Designing a small binder for a DUF3892 protein

The target is a DUF3892 domain-containing protein from Gammaproteobacteria, and the binder is a helical miniprotein of 94 residues.

Target sequence: MADRKVTKTGKGDGNVITKLCNSGEWWSPRSKDDAIDDIDSGRHSYYVMVGSSKVNIHVVNVGGKKHLRTDRDGKGKNNLEELPDC

Starting binder: MLEKYEEKLKKLNPRHRRIVTAILISANIKLSRLFRNYFRKGKSADEFEEAIGKIVFSYLGMIDDPKLKATAREFLASFGGDYLILYRKALAAQ

Predicted structure:
């Protein structure tokens, strides 16, 4: 299983995550929809570093729409929002 | 495979469209050959992915213009990803 480190994110309206990025990686930028498909299919996993801790990115369904978040229930902190923009 | 990208390519200015189109045509030939060679040799999806990365970065290394490089990267990353998906499917089907 290939783990993909995310170091930057694209943000849209309401700080919604629109893409995952790592400039050192050939696959960057990865659109929200493609990253969701990767995760749902098990083709790839995505993670961020919070300090020295590896935190997985999950697909969370909110109001019938899929989003990328680090907090499973959408009630915690979404670490993706704090990454530099790509 | 390249037909998927026609609409996005049409949105580029004419110069960028010509260059990125040429890059994708060339990359398609290289990735197609890589696919067949690696599949015949029984290479893993991880090995195939590593080789995709080398090809993608080799094309990007030829571009000096930052805007063109960023545009080409978007197309190449997506195109390489499509090939990786196909390779995984081919392995699953054996």
């Amino acid at each position: 299983m290939a783990d993909r480190k995310v170091t930057k994110t694209g943000k849209g309206d309401g700080n919604v995550i629109t893409k995952l990025c790592n400039s050192g990686e050939w696959w960057s930028p990865r659109s929200k929809d493609d990253a969701i498909d990767d995760i749902d299919s098990g083709r790839h996993s995505y993670y961020v570093m919070v300090g020295s801790s590896k935190v997985n990115i999950h697909v969370v369904n909110v109001g019938g729409k899929k989003h990328l978040r680090t907090d499973r229930d959408g009630k915690g902190k979404n670490n993706l929002e704090e990454l530099p923009d790509c | 495979m390249l037909e998927k990208y026609e609409e996005k390519l049409k949105k580029l200015n004419p110069r960028h469209r010509r260059i990125v189109t040429a890059i994708l045509i060339s990359a398609n030939i290289k990735l197609s050959r890589l696919f067949r060679n690696y599949f015949r040799k029984g290479k893993s999806a991880d090995e195939f992915e590593e080789a995709i990365g080398k090809i993608v970065f080799s094309y990007l290394g030829m571009i000096d213009d930052p805007k063109l490089k960023a545009t080409a990267r978007e197309f190449l990353a997506s195109f390489g990803g499509d090939y990786l998906i196909l390779y995984r499917k081919a392995l699953a089907a054996q």

The site consists mostly of target loops, including the stretch from N22 to R30 and the nearby M1, R4, R43 and H44. The binder meets it with helices 3 and 4. All structures and binding changes here are computed by a model, and none is measured. Each candidate is built from the working design, the best so far, and compared with it.

Problem. Binder A77, in helix 4, rests against target W27. Should A to S at position 77 be considered a gain-of-binding substitution?

Solution. Yes, it gains predicted binding and joins the working design. Serine keeps the W27 contact and hydrogen-bonds to the backbone of target P29, probably supplying a polar partner while adding little bulk.

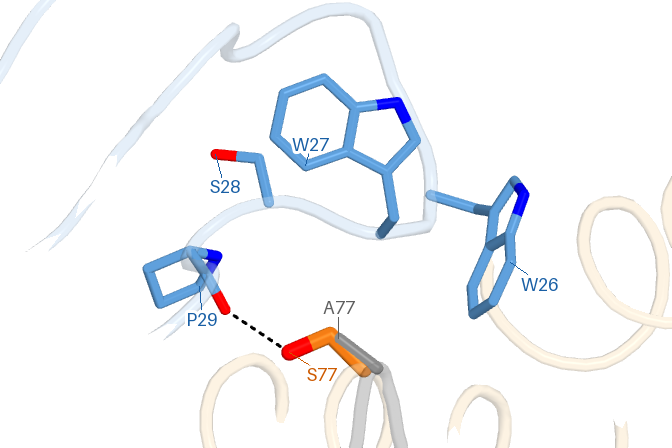
A to S at position 77 beside target W26, W27, S28 and P29, with the old side chain gray, the new one orange and the target blue. These views use one predicted model apiece and draw its polar contacts as dashes; some don't hold up in repeat predictions, and the text doesn't count them.

Problem. In binder helix 3, E49 forms a salt bridge with target R4 and both touches and hydrogen-bonds to W26, while F57 lies against target E25 and W26. Do E to L at position 49 and F to P at position 57 leave the target bound more firmly?

Solution. No, far less firmly in the model. Neither new residue keeps a steady contact, the binder shifts, and its R73 loses hold of target S23 and E25. Leucine cannot make the polar bonds and proline tends to disrupt helices, so either could be responsible.

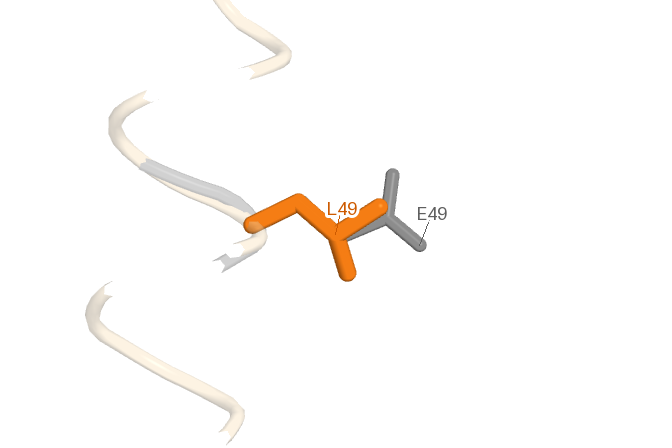
E to L at position 49, with the old binder laid onto the new pose and no target residue near enough to draw.

Problem. Binder S78, in helix 4, grazes target D34. Is S to N at position 78 better, worse or a tie?

Solution. Predicted binding is far worse. Asparagine only brushes target R30 and D34, and these faint contacts do not explain the loss.

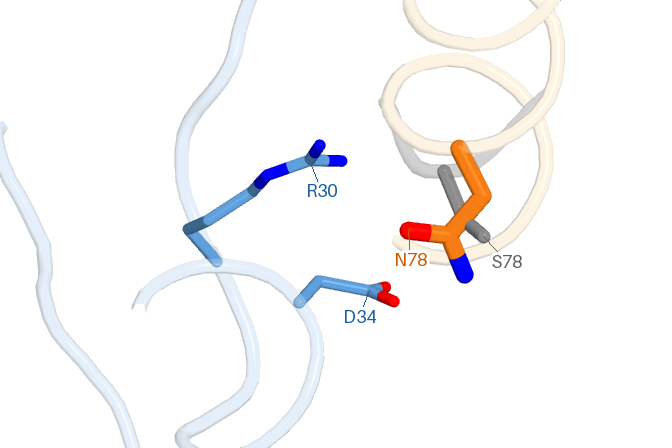
S to N at position 78, with target R30 and D34.

Problem. Binder E49 links target R4 and W26. Does E to L at position 49, on its own, hurt or help?

Solution. It hurts predicted binding greatly, and the model cannot place the binder reliably. Leucine is damaging even without the proline, perhaps because this spot needs a polar tip.

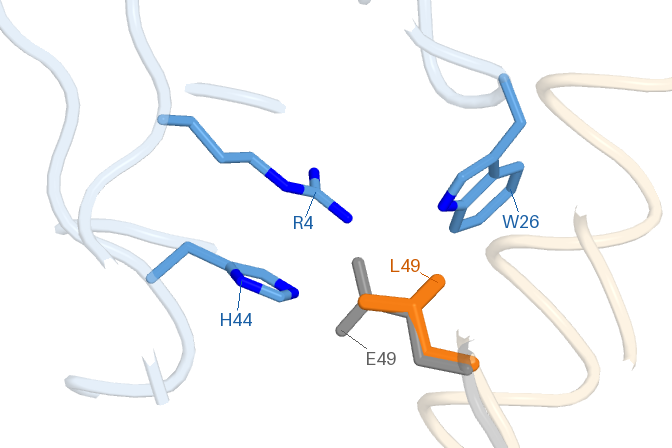
E to L at position 49, overlaid on the earlier pose with target R4, W26 and H44.

Problem. Binder D46, in helix 3, skims target M1, near E49's bonds to R4 and W26. Do D to I at position 46 and E to W at position 49 enhance binding?

Solution. No, they sharply reduce predicted binding and leave the pose uncertain. A bulky ring may fit poorly in place of glutamate, though the two effects cannot be separated.

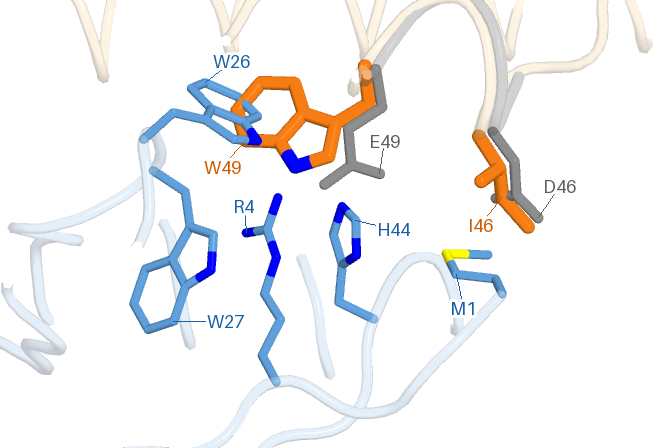
D to I at position 46 and E to W at position 49, overlaid on the earlier pose with target M1, R4, W26, W27 and H44.

Problem. Binder E49 pairs with target R4 beside W26. Is E to R at position 49 an upgrade?

Solution. No, it is a large predicted downgrade, with no dependable pose. Arginine is polar, but it is longer and would bring a positive charge up to R4.

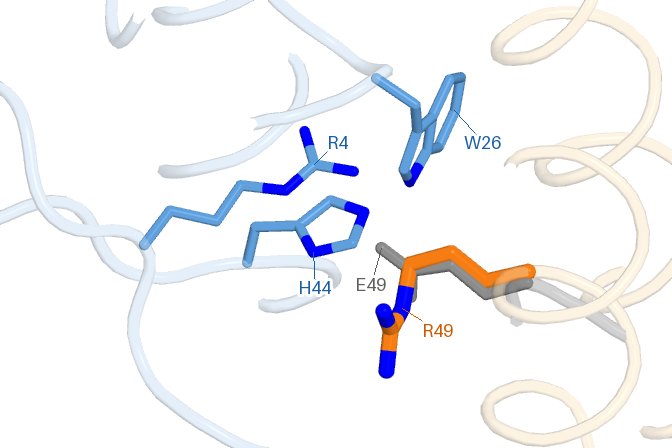
E to R at position 49, overlaid on the earlier pose with target R4, W26 and H44.

Problem. Binder V56, in helix 3, touches target W26, and I85, in helix 4, touches target R43. Do V to A at position 56 and I to N at position 85 make a gain-of-binding candidate?

Solution. No, it loses much predicted binding, and its placement is unclear. Both substitutions remove nonpolar surface from the interface, and either or both may matter.

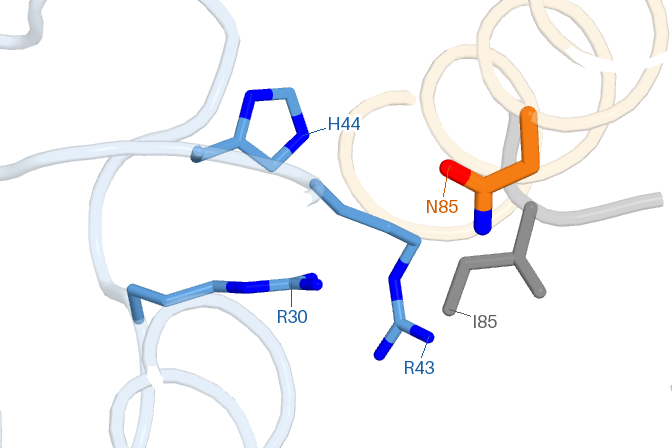
I to N at position 85, with target R30, R43 and H44.

Problem. Binder G81, in helix 4, makes only glancing contact with target W26 and R30. Does G to S at position 81 hold the target more firmly?

Solution. Yes, more firmly by prediction, so it is carried forward. The contacts stay faint and offer no clear explanation. Replacing flexible glycine may steady the helix.

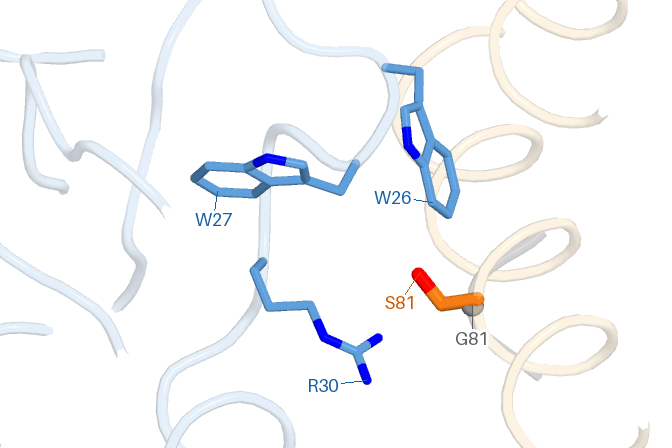
G to S at position 81, with target W26, W27 and R30.

Problem. Binder I85 leans on target R43. Tag I to D at position 85 as better, worse or a tie.

Solution. Worse, the model predicts, although aspartate keeps the contact and adds a salt bridge to R43. An exposed charge pair may be worth less than isoleucine's nonpolar surface, and aspartate also suits helices less well.

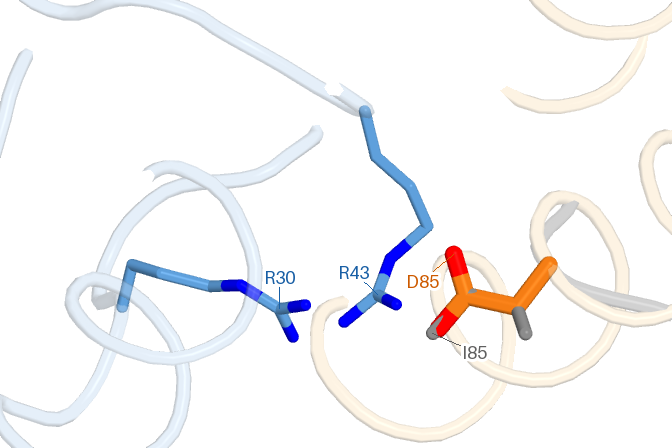
I to D at position 85, with target R30 and R43.

Problem. Binder S81 lightly touches target W26 and R30. Say whether S to M at position 81 hurts or helps.

Solution. Neither: predicted binding is about the same, and serine stays. Methionine reaches target R4, W26, W27 and R30, and binder L84 now meets W26. The cost of confining a flexible side chain may offset the extra contact.

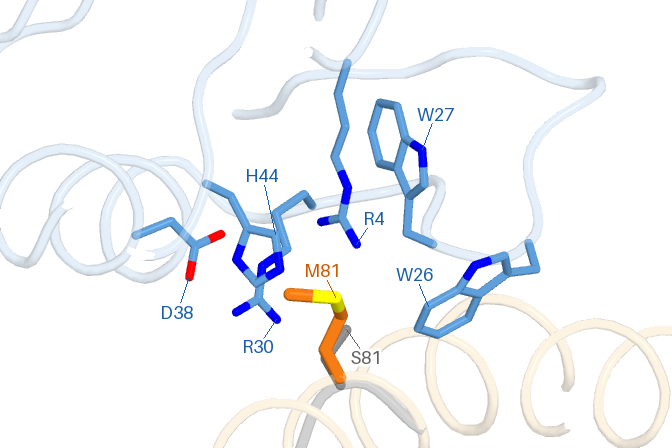
S to M at position 81, with target R4, W26, W27, R30, D38 and H44.

Problem. Binder E49 still bonds to target R4 and W26. Does E to Q at position 49 enhance binding?

Solution. No, predicted binding is essentially unaltered, and glutamate stays. Glutamine only grazes target R4, W26 and H44, while binder L84 gains contact with W26. The salt bridge thus seems dispensable in this background. Glutamate's size and polarity, which glutamine shares and leucine, tryptophan and arginine do not, may matter more than its charge.

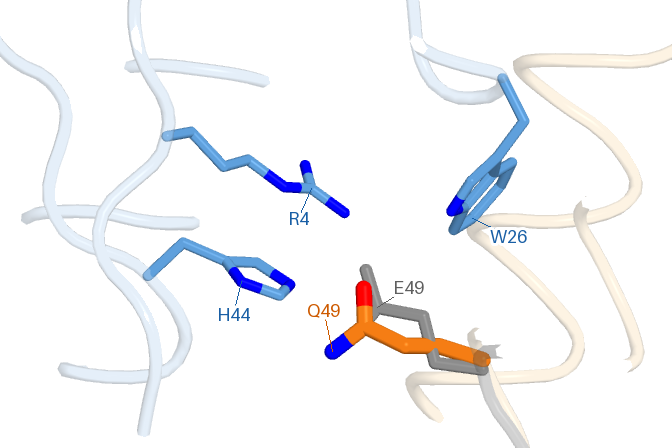
E to Q at position 49, with target R4, W26 and H44.

Problem. Binder I52, in helix 3, contacts target W26, and S77 touches target W27 and bonds to the P29 backbone. Are I to V at position 52 and S to E at position 77 an upgrade?

Solution. No, they are a steep predicted downgrade, with no trustworthy pose. Valine may cover W26 less well, or glutamate may crowd the loop; the pair cannot tell us which.

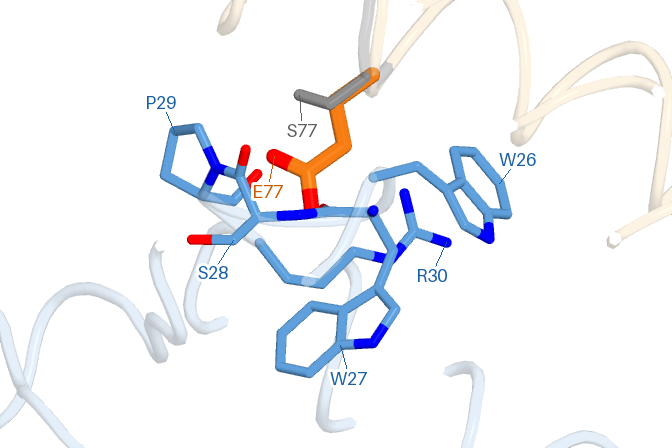
S to E at position 77, overlaid on the earlier pose with target W26, W27, S28, P29 and R30.

Problem. Binder E74, in helix 4, sits against target P29. Is E to K at position 74 a gain-of-binding substitution?

Solution. No, it loses predicted binding. Lysine makes only slight contact with P29, and its positive charge may be unwelcome near target K19.

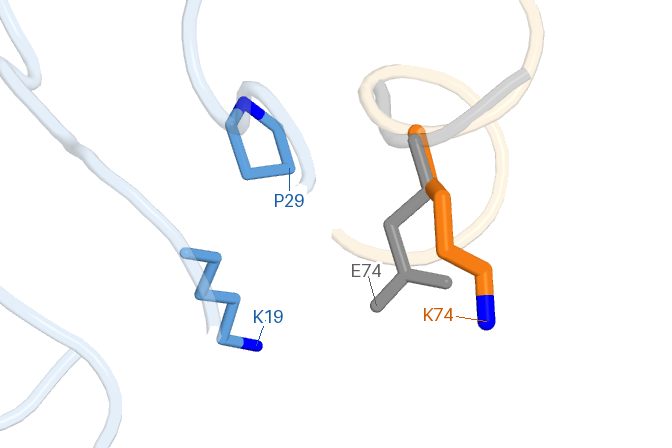
E to K at position 74, with target K19 and P29.

Problem. Binder R73, in helix 4, touches target S23 and hydrogen-bonds to the backbone of S23, E25 and S28, while S77 meets target W27 and P29. Do R to G at position 73 and S to A at position 77 give a firmer hold?

Solution. No, the predicted hold is far weaker and the pose unresolved. Both side chains lose their means of bonding to the loop backbone. The starting design had a defined pose with A77, which points toward the loss of arginine, though that is not tested alone.

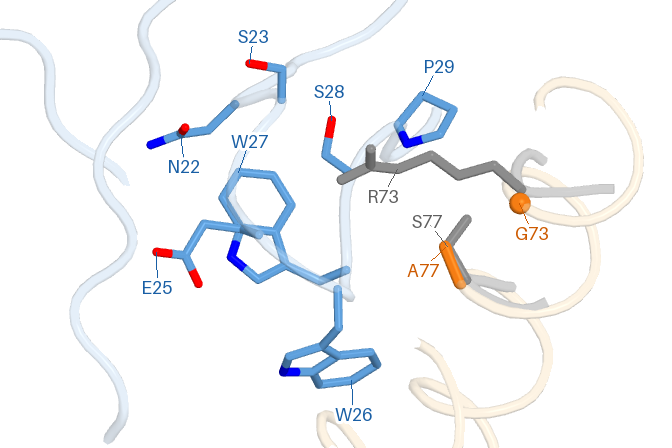
R to G at position 73 and S to A at position 77, with target N22, S23 and E25 through P29.

Problem. In binder helix 4, R88 now just brushes target R43 and H44, and K89 has no steady contact. Are R to M at position 88 and K to E at position 89 better, worse or a tie?

Solution. Better by prediction, and both enter the working design. Methionine nestles against target M1 and R43, while E89 makes no lasting contact. Added nonpolar packing and less positive charge near R43 are both plausible reasons, so neither substitution gets sole credit.

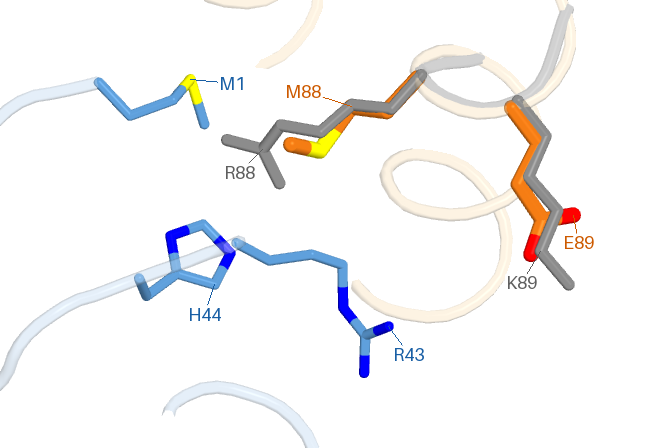
R to M at position 88 and K to E at position 89, with target M1, R43 and H44.

Problem. Binder F39, in helix 2, has no persistent target contact. Does F to M at position 39 hurt or help?

Solution. Neither, in the model, so phenylalanine stays. Methionine also remains off the interface, and binder F57 loses its contact with target G24 at no evident cost.

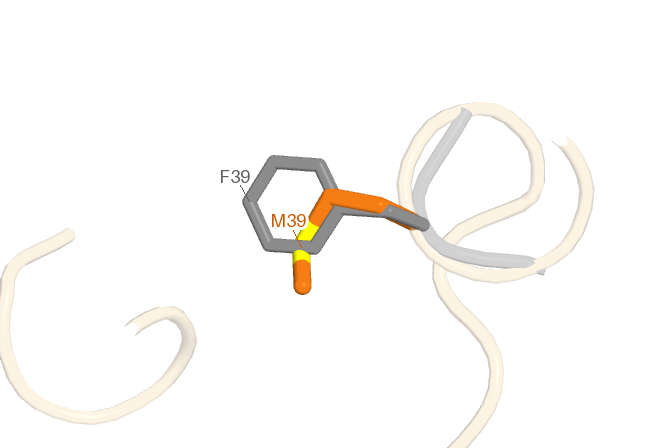
F to M at position 39, with no target residue near enough to draw.

Problem. Binder G53, in helix 3, lies just within reach of target W26. Does G to N at position 53 enhance binding?

Solution. No, it reduces predicted binding. Asparagine presses against W26, as do binder S81 and L84, while F57 loses target G24. Glycine may leave room that the tryptophan needs to sit well.

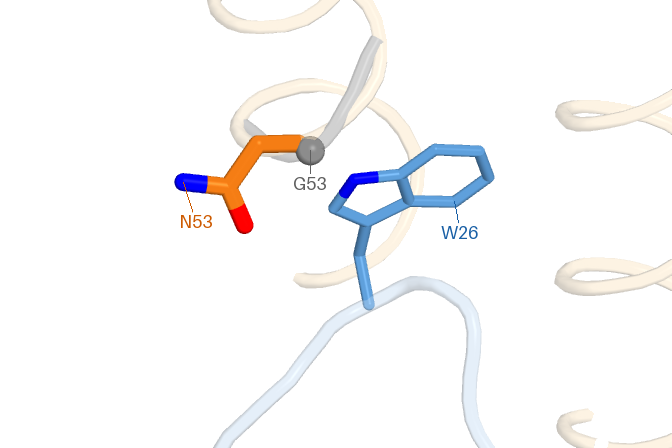
G to N at position 53, with target W26.

The best design overall carries S77, S81, M88 and E89. Its predicted binding is far better than the start's, and its interface is modelled with confidence.

Final binder: MLEKYEEKLKKLNPRHRRIVTAILISANIKLSRLFRNYFRKGKSADEFEEAIGKIVFSYLGMIDDPKLKATAREFLSSFGSDYLILYMEALAAQ

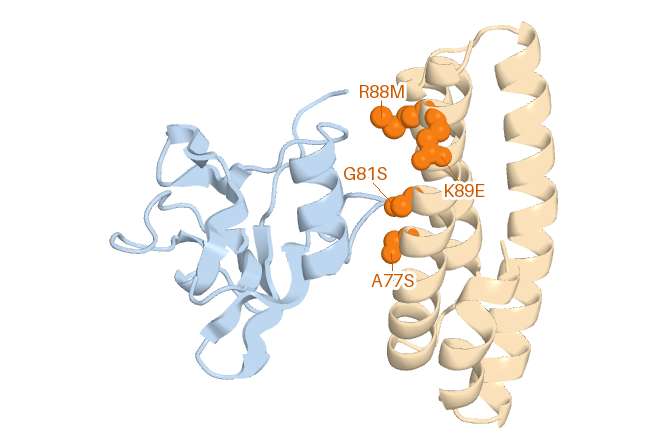
The final complex, with the target pale blue, the binder pale orange and the changed side chains as orange spheres.

The predictions favor a binder that surrounds target W26 with nonpolar I52, V56 and F57, leaves room at G53, and offers glutamate or glutamine at position 49 beside target R4. They favor hydrogen bonds to the target's loop backbone from R73 and a small S77, with E74 against target P29. Binder position 81 does better with serine, which bonds to target R30 in the final model, than with glycine, and it also accepts methionine. Near target M1 and R43, the favored arrangement is nonpolar L84, I85 and M88, the last tested only with E89. Support for positions 52, 56, 57 and 73 likewise comes from contacts and paired substitutions.

The predictions argue against leucine, arginine and probably tryptophan at binder position 49, asparagine at 53 or 78, lysine at 74 and aspartate at 85. An added contact or salt bridge does not by itself improve predicted binding to this target.